Minibinder design against a DUF6156 family protein

The site on this DUF6156 family protein from Gammaproteobacteria posed a mixed chemical problem. Its strands and loops set acidic and basic side chains beside exposed tyrosines and aliphatic groups, so a binder had to cover nonpolar surface without stranding charges.

Target sequence: MNQEPSLIRRHFVSYSGIKLPLKLVNELTEDGLHNRNTFYRGYFDDQDRLLICQKIVYGEVESEHRYRYDDSGALRHVLIIEDDEERELEF

Starting binder: NLAILAAIQREEEEDEAANAADAKRLDRRAVARIARRIMRKMRRAGVSDKVIELWRSLLKNVNSPEAMKQIVRQYRQYIAAVRAAQ

Predicted starting complex, target first:
């Protein structure tokens, strides 16, 4: 049986705090996106965990975080992509 | 890891504050970063230097956030078509 997990895409004004994964805040509707130059786009799994976080500037991805969690739900790995450079964090 | 996380947070806070202060005005530093990425992606996709220069000229002359967003939309359509033809 083929199973493709669907990701839930949501958009936000910003994030809060200094921890990873970023806590995205001030969720936007489609109409709110239309009038903004900068915002965050988040892709969530069916357990409401943030998997991919993108900062969008003028419609272009400025930076991207990819999060990986272990079976207990704890953050294990972060891939940070900015200007075609990659950085990794292990936990 | 804490030093790296703090640097990430500081960079994001600085970028966000700068963008909020100039929300109605074109952020020239952001345009330059986006232009560099777009041209690099076009070269990697095999787009000719002549075509890349037309895009460079368009990006160099952009003068509003709305025009910049429109250029990026046009670029995304263009590069998708280039890649589909390969």
């Amino acid at each position: 049986m083929n199973q493709e997990p669907s990701l839930i895409r949501r958009h936000f004004v910003s994030y809060s705090g200094i921890k990873l994964p970023l806590k995205l805040v001030n969720e936007l509707t489609e109409d709110g996106l239309h009038n903004r130059n900068t915002f965050y786009r988040g892709y969530f799994d069916d357990q409401d965990r943030l998997l991919i976080c993108q900062k969008i500037v003028y419609g272009e991805v400025e930076s991207e975080h990819r999060y990986r969690y272990d079976d207990s739900g704890a953050l294990r790995h972060v891939l940070i992509i900015e200007d075609d450079e990659e950085r990794e964090l292990e936990f | 890891n804490l030093a790296i996380l703090a640097a990430i947070q500081r960079e994001e806070e600085e970028d966000e504050a700068a963008n909020a202060a100039d929300a109605k005005r074109l952020d020239r530093r952001a345009v330059a970063r986006i232009a560099r990425r777009i041209m690099r992606k076009m070269r990697r996709a095999g787009v000719s230097d002549k075509v890349i220069e037309l895009w460079r000229s368009l990006l160099k002359n952009v003068n509003s956030p709305e025009a910049m967003k429109q250029i990026v939309r046009q670029y995304r359509q263009y590069i998708a078509a280039v890649r589909a033809a390969q």

All structures and effects described here came from computation, not experiment. Each step added several mutations at once to the best design so far, the template, so none was judged in isolation.

The first step introduced Leu5→Ser, Glu12→Asp, Arg36→Glu and Arg76→Gln, and predicted engagement was enhanced. The pose shifted, and Gln76 hydrogen-bonded to the backbone of target Gly59, which the arginine had only grazed. Ser5 gave up packing against target Leu20, and Asp12 lost the glutamate's links to target Tyr15, Tyr40 and Lys55, so the contacts explained the gain poorly. This became the template.

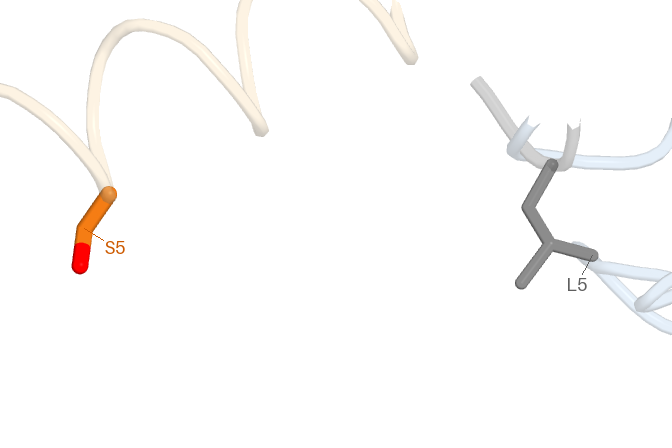
Leu5→Ser, with the old binder overlaid on the new pose and no target residue near enough to draw; close-ups show old side chains gray, new ones orange and target residues blue. Throughout, dashed lines are the polar contacts of just the one model drawn; the discussion ignores those that don't recur across predictions.

The Leu26→Met, Asp27→Val, Ile34→Arg and Arg37→Asn variant was predicted to bind far worse than the template. No reliable pose emerged. The replaced residues had packed around target Tyr58 and paired with target Glu60, Glu62 and Asp83, so nonpolar and ionic anchors probably failed together.

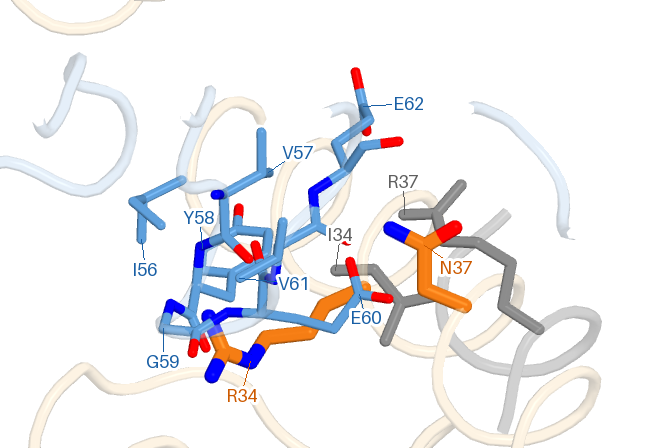
Ile34→Arg and Arg37→Asn, overlaid on the earlier pose beside target Val57, Tyr58, Glu60 and Glu62.

Set against the template, the Ile8→Gln, Asn19→Asp and Asp27→Asn variant was a stronger predicted binder. In helix 1, Asn19 had merely rested against target Arg36. In a shifted pose, Asp19 formed a salt bridge with it and hydrogen-bonded to target Asn37 and Thr38, a plausible source of the gain. Asn27 preserved the backbone bond to target Tyr58, and Gln8 made only glancing contact. All three were carried forward.

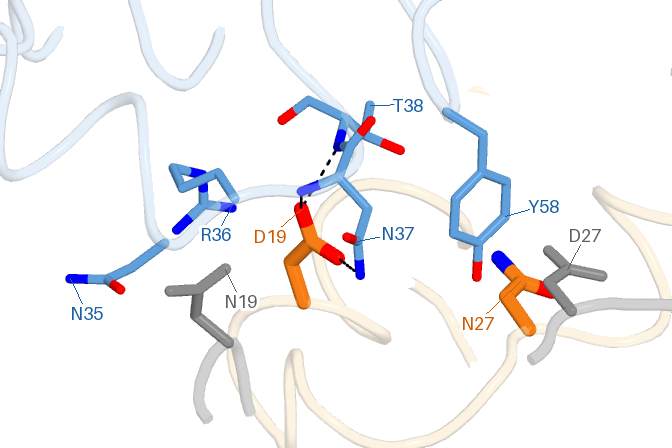
Asn19→Asp and Asp27→Asn with target Arg36, Asn37, Thr38 and Tyr58.

When Arg44→Tyr, Met68→Tyr and Lys69→Asp were tried, the prediction came out far behind the template. Tyr44 lost the salt bridge to target Asp84. In helix 4, the short, acidic Asp69 could not reproduce the lysine's hydrogen bonds to target Asn37 and the Arg36 backbone. Tyr68 still lay against target Tyr58, which pointed toward the lost polar links.

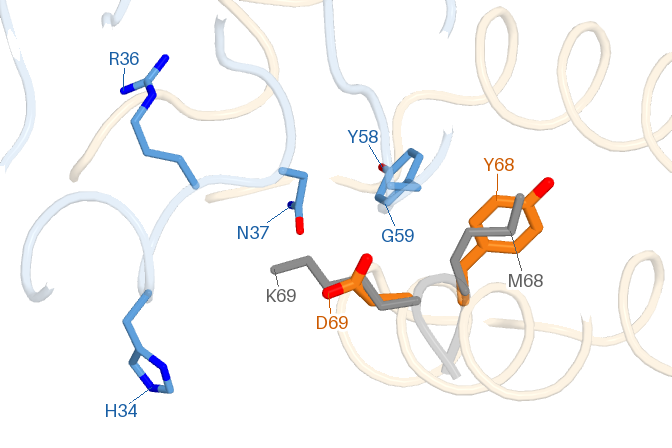
Lys69→Asp and Met68→Tyr near target Arg36, Asn37 and Tyr58.

With Ile4→Met, Glu11→Tyr, Ala23→Ser and Met68→Trp, the binder likely ranked far below the template. Ile4, in the N-terminal loop, had nestled against target Tyr15, Ile18 and Leu22, whereas the more flexible methionine found no lasting contact. That loss apparently outweighed a new hydrogen bond from Trp68 to the backbone of target Tyr58.

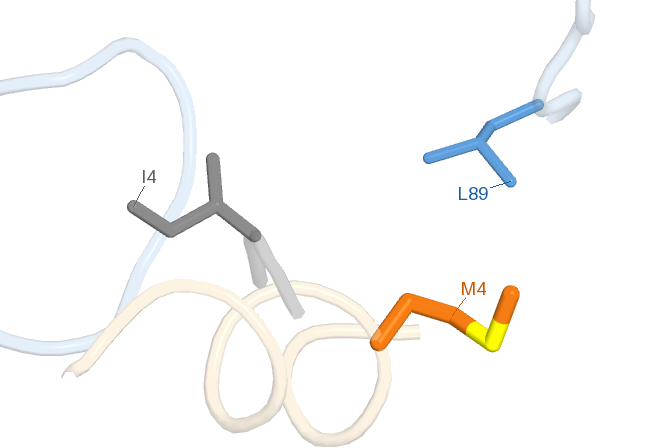
Ile4→Met, with the old binder overlaid on the new pose, near target Leu89.

Once the binder took on Asp19→His, Ile34→Ser and Arg40→Ile, its predicted engagement was impaired. His19 stayed against target Arg36 and Asn37 but formed no salt bridge. In helix 2, Ser34 traded packing on target Val57 and Tyr58 for a hydrogen bond to target Glu60, and the uncharged Ile40 let go of target Asp83.

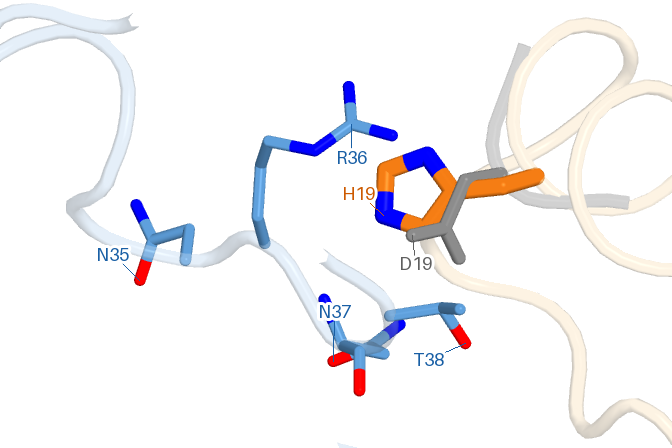
Asp19→His beside target Arg36, Asn37 and Thr38.

The Ile4→Lys, Ala23→Met and Lys69→Arg variant was modelled as a far worse binder than the template. Lys4 abandoned the target's nonpolar patch, and Met23 lost the backbone bond to target Asn37. Arg69 kept the positive charge but bonded to target Asn35 instead of the Arg36 backbone, suggesting that charge alone did not replace lysine.

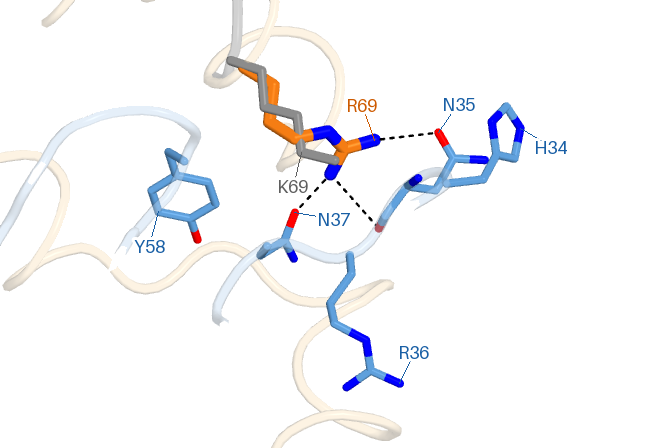
Lys69→Arg with target Asn35, Arg36, Asn37 and Tyr58.

Compared with the template, the Ala3→Pro, Glu11→Tyr and Asp22→Asn variant was expected to bind more strongly. Pro3 lay against target Leu20, whereas alanine had touched target Ile18. The loop exchanged its backbone bonds to those residues for bonds from Leu2 to target Arg87 and from Ser5 to target Glu82. Proline's rigidity may have favored this arrangement, while Tyr11 removed a negative charge near target Glu62. Asn22 made no lasting contact. This became the template.

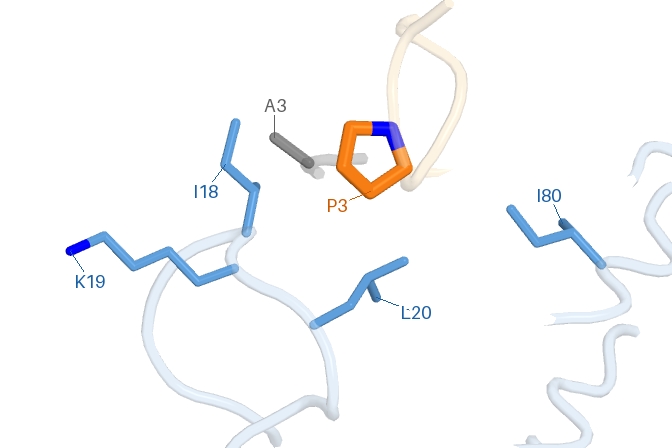
Ala3→Pro near target Ile18, Leu20 and Ile80.

Gln8→Arg, Lys41→Ser and Pro65→Trp came out far behind the template in the prediction. Gln8 had by now settled into a hydrogen bond with target Glu62. Arg8 paired with target Glu62 and Glu82 but also approached the target's positive Lys55, and Ser5 lost hold of that Glu82. Ser41 dropped the salt bridge to target Asp84, and Trp65's added packing on target Asn37 evidently did not compensate.

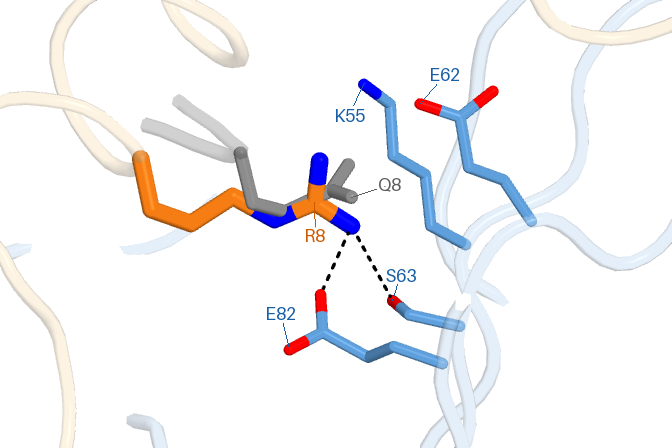
Gln8→Arg among target Lys55, Glu62 and Glu82.

With Ile4→Val, Ala30→Asn and Pro65→Ser, the binder likely fell far below the template. Valine, just one carbon smaller, only brushed target Tyr15 and no longer reached target Leu22, and neighboring loop bonds vanished, suggesting a demanding fit. Ser65 swapped packing on target Tyr58 for a hydrogen bond to target Asn37, while Asn30 remained marginal.

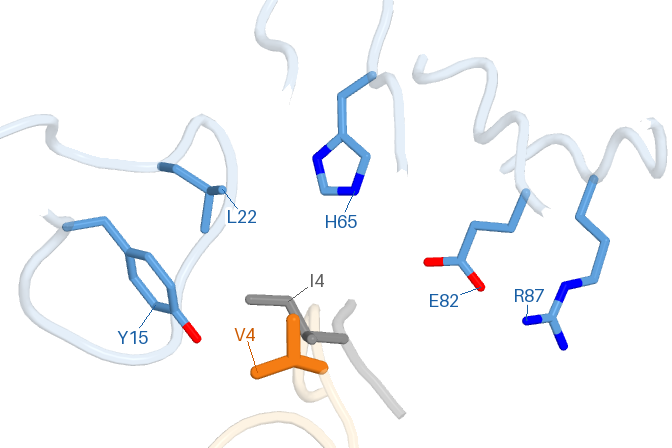
Ile4→Val near target Tyr15 and Leu22.

After the binder took on Ser5→Ala, Gln8→Met, Arg33→Lys and Lys69→Met, its computed engagement was greatly impaired. Ala5 and Met8 lacked the polar groups that had bonded to target Glu82 and Glu62, and Lys33 lost the arginine's salt bridge to the latter. In the shifted pose, Met69 still touched target Tyr58 but had no amine for hydrogen bonding.

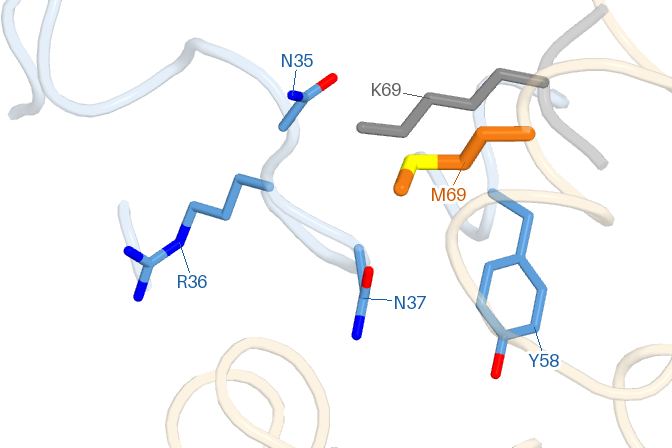
Lys69→Met beside target Asn35, Asn37 and Tyr58.

The Pro3→Lys, Asp19→Glu and Asn27→Arg variant was a far worse predicted binder than the template. The pose moved, Lys3 left target Leu20, and Arg27 lost the backbone bond to target Tyr58. Glu19 kept the charge but none of the aspartate's contacts, so side-chain length probably mattered there.

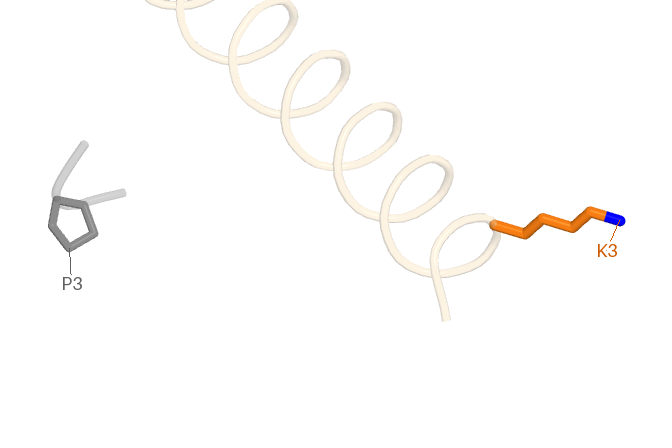
Pro3→Lys, with the old binder overlaid on the new pose and no target residue within drawing range.

Against the template, the Asp12→Leu, Arg33→Ser and Arg37→Tyr variant was far weaker in predicted binding. It could not be placed with confidence. In the template, Asp12 had bonded to target Tyr15, Tyr40 and Lys55, and the arginines had served target Glu60 and Glu62. Neutral replacements presumably left these charged groups without partners.

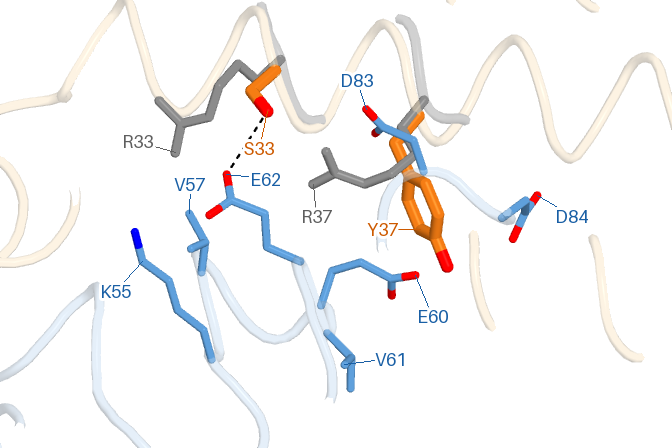
Arg37→Tyr and Arg33→Ser near target Lys55, Glu60 and Glu62.

When Gln8→His, Arg40→Lys and Val72→His were modelled, the design finished far behind the template. His8 lost target Glu62 and Glu82, and Lys40 held target Asp84 but not Asp83, which the broader arginine head had also reached. His72 added a hydrogen bond to target Glu60, but the pose shifted and N-terminal packing was lost.

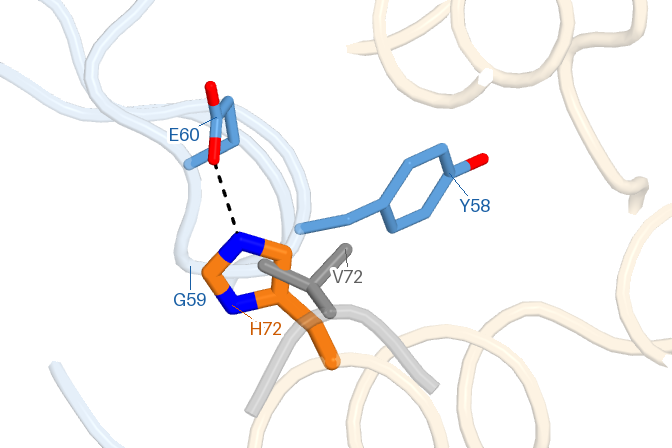
Val72→His beside target Tyr58, Gly59 and Glu60.

With Glu16→Val, Asp19→Asn and Lys41→His, the binder likely ranked below the template. Asn19 retained hydrogen bonds to the target backbone but not the salt bridge to target Arg36. His41 likewise held target Asp84 by a hydrogen bond instead of an ion pair, and Val16 moved from target Val13 to Ser14. Keeping some polar contact may have limited the damage.

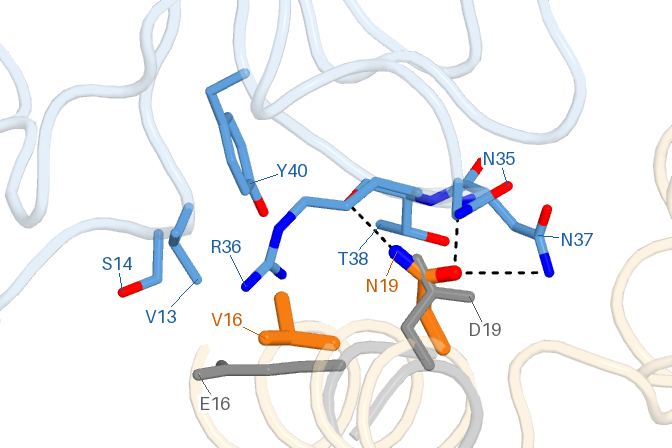
Asp19→Asn and Glu16→Val near target Val13, Ser14, Arg36 and Asn37.

On taking Leu2→Ser, Tyr11→Trp, Arg37→Ile and Val72→Leu, the binder was expected to engage the target much less well. Ile37 rested on target Asp83 but could not pair with target Glu60 and Glu62, probably a major cost. Ser2 lost the backbone bond to target Arg87, Leu72 slipped off target Gly59, and Trp11 stayed peripheral.

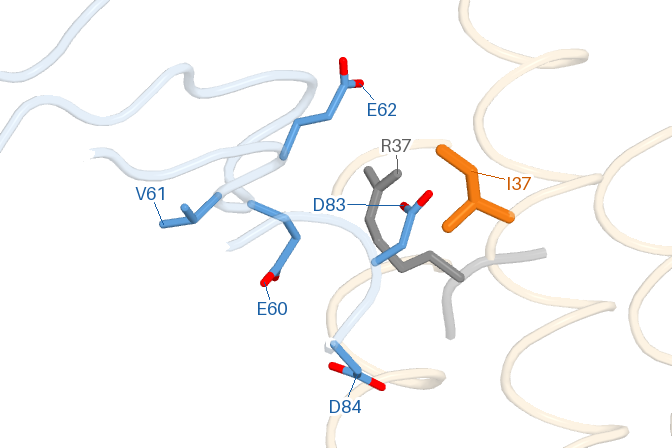
Arg37→Ile facing target Glu60, Glu62 and Asp83.

The Asp19→Ser, Ile34→Ser and Lys69→Phe variant was computed to be a far worse binder than the template. The pose shifted, Ser19 lost the aspartate's whole network, and Ser34 scarcely reached target Val57 and Tyr58. Phe69 packed against target Asn35 and Tyr58 without hydrogen bonding, so target Asn37 lost polar partners from both helix 1 and helix 4.

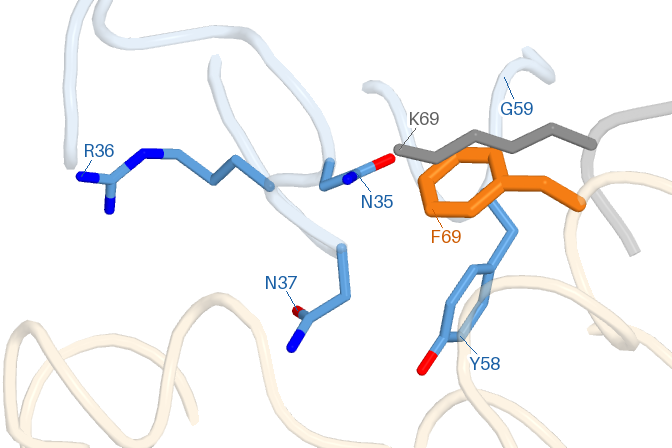
Lys69→Phe near target Asn35, Asn37 and Tyr58.

Relative to the template, the Ile4→Arg, Asp19→Glu, Leu26→Phe and Met68→Ser variant was a far weaker predicted binder. Phe26 and Ser68 both stayed against target Tyr58 as the pose moved. Arg4 and Glu19 held no lasting contacts, making the lost nonpolar anchor and aspartate network the likelier causes.

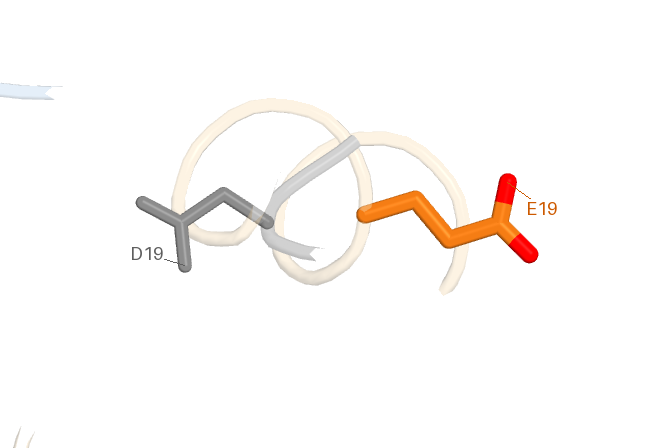
Asp19→Glu, with the old binder overlaid on the new pose and no target residue close enough to show.

Ser5→Gly, Val31→Arg and Arg40→Leu came out far behind the template in the model. Gly5 no longer bonded to target Glu82, and Leu40 had no charge to offer target Asp83 and Asp84. Arg31, like valine, only skimmed target Tyr58. The pose shifted, apparently loosened by the two polar losses.

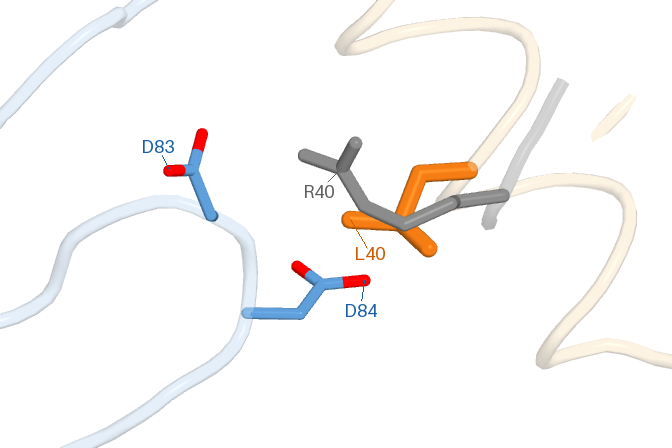
Arg40→Leu near target Asp83 and Asp84.

The best design came from the eighth step and combined its mutations with those of the first and third. It was predicted to bind far better than the start, with a confidently modelled interface.

Final binder: NLPISAAQQRYDEEDEAADAANAKRLNRRAVARIAERIMRKMRRAGVSDKVIELWRSLLKNVNSPEAMKQIVRQYQQYIAAVRAAQ

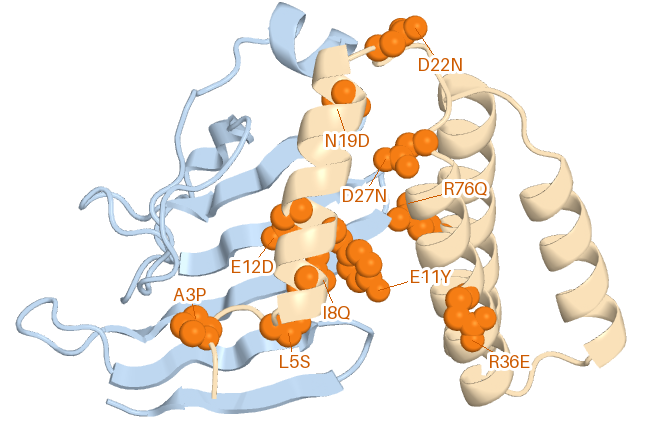
The final complex, with the target pale blue, the binder pale orange and side chains changed from the start as orange spheres.

Although individual contributions remained inferences, the predictions favored an N-terminal loop with Pro3 on target Leu20, Ile4 on target Tyr15 and Leu22, and the Ser5 hydroxyl on target Glu82. Along helix 1, they favored neutral, polar Gln8 at target Glu62 and short carboxylates facing the bases: Asp12 and Asp15 at target Lys55, and Asp19 at target Arg36 and Asn37.

Helix 2 was best left cationic, with Arg33 and Arg37 at target Glu60 and Glu62, and Arg40, Lys41 and Arg44 at target Asp83 and Asp84. Target Tyr58 was best enclosed by Leu26, Asn27, Ile34, Pro65 and Met68, with Lys69 also bonding to target Asn37 and Gln76 to the backbone of target Gly59. The predictions argued against neutralizing the helix 2 charges, putting a polar residue at binder position 34, or replacing Ile4, Asp19 or Lys69, even with their closest chemical relatives.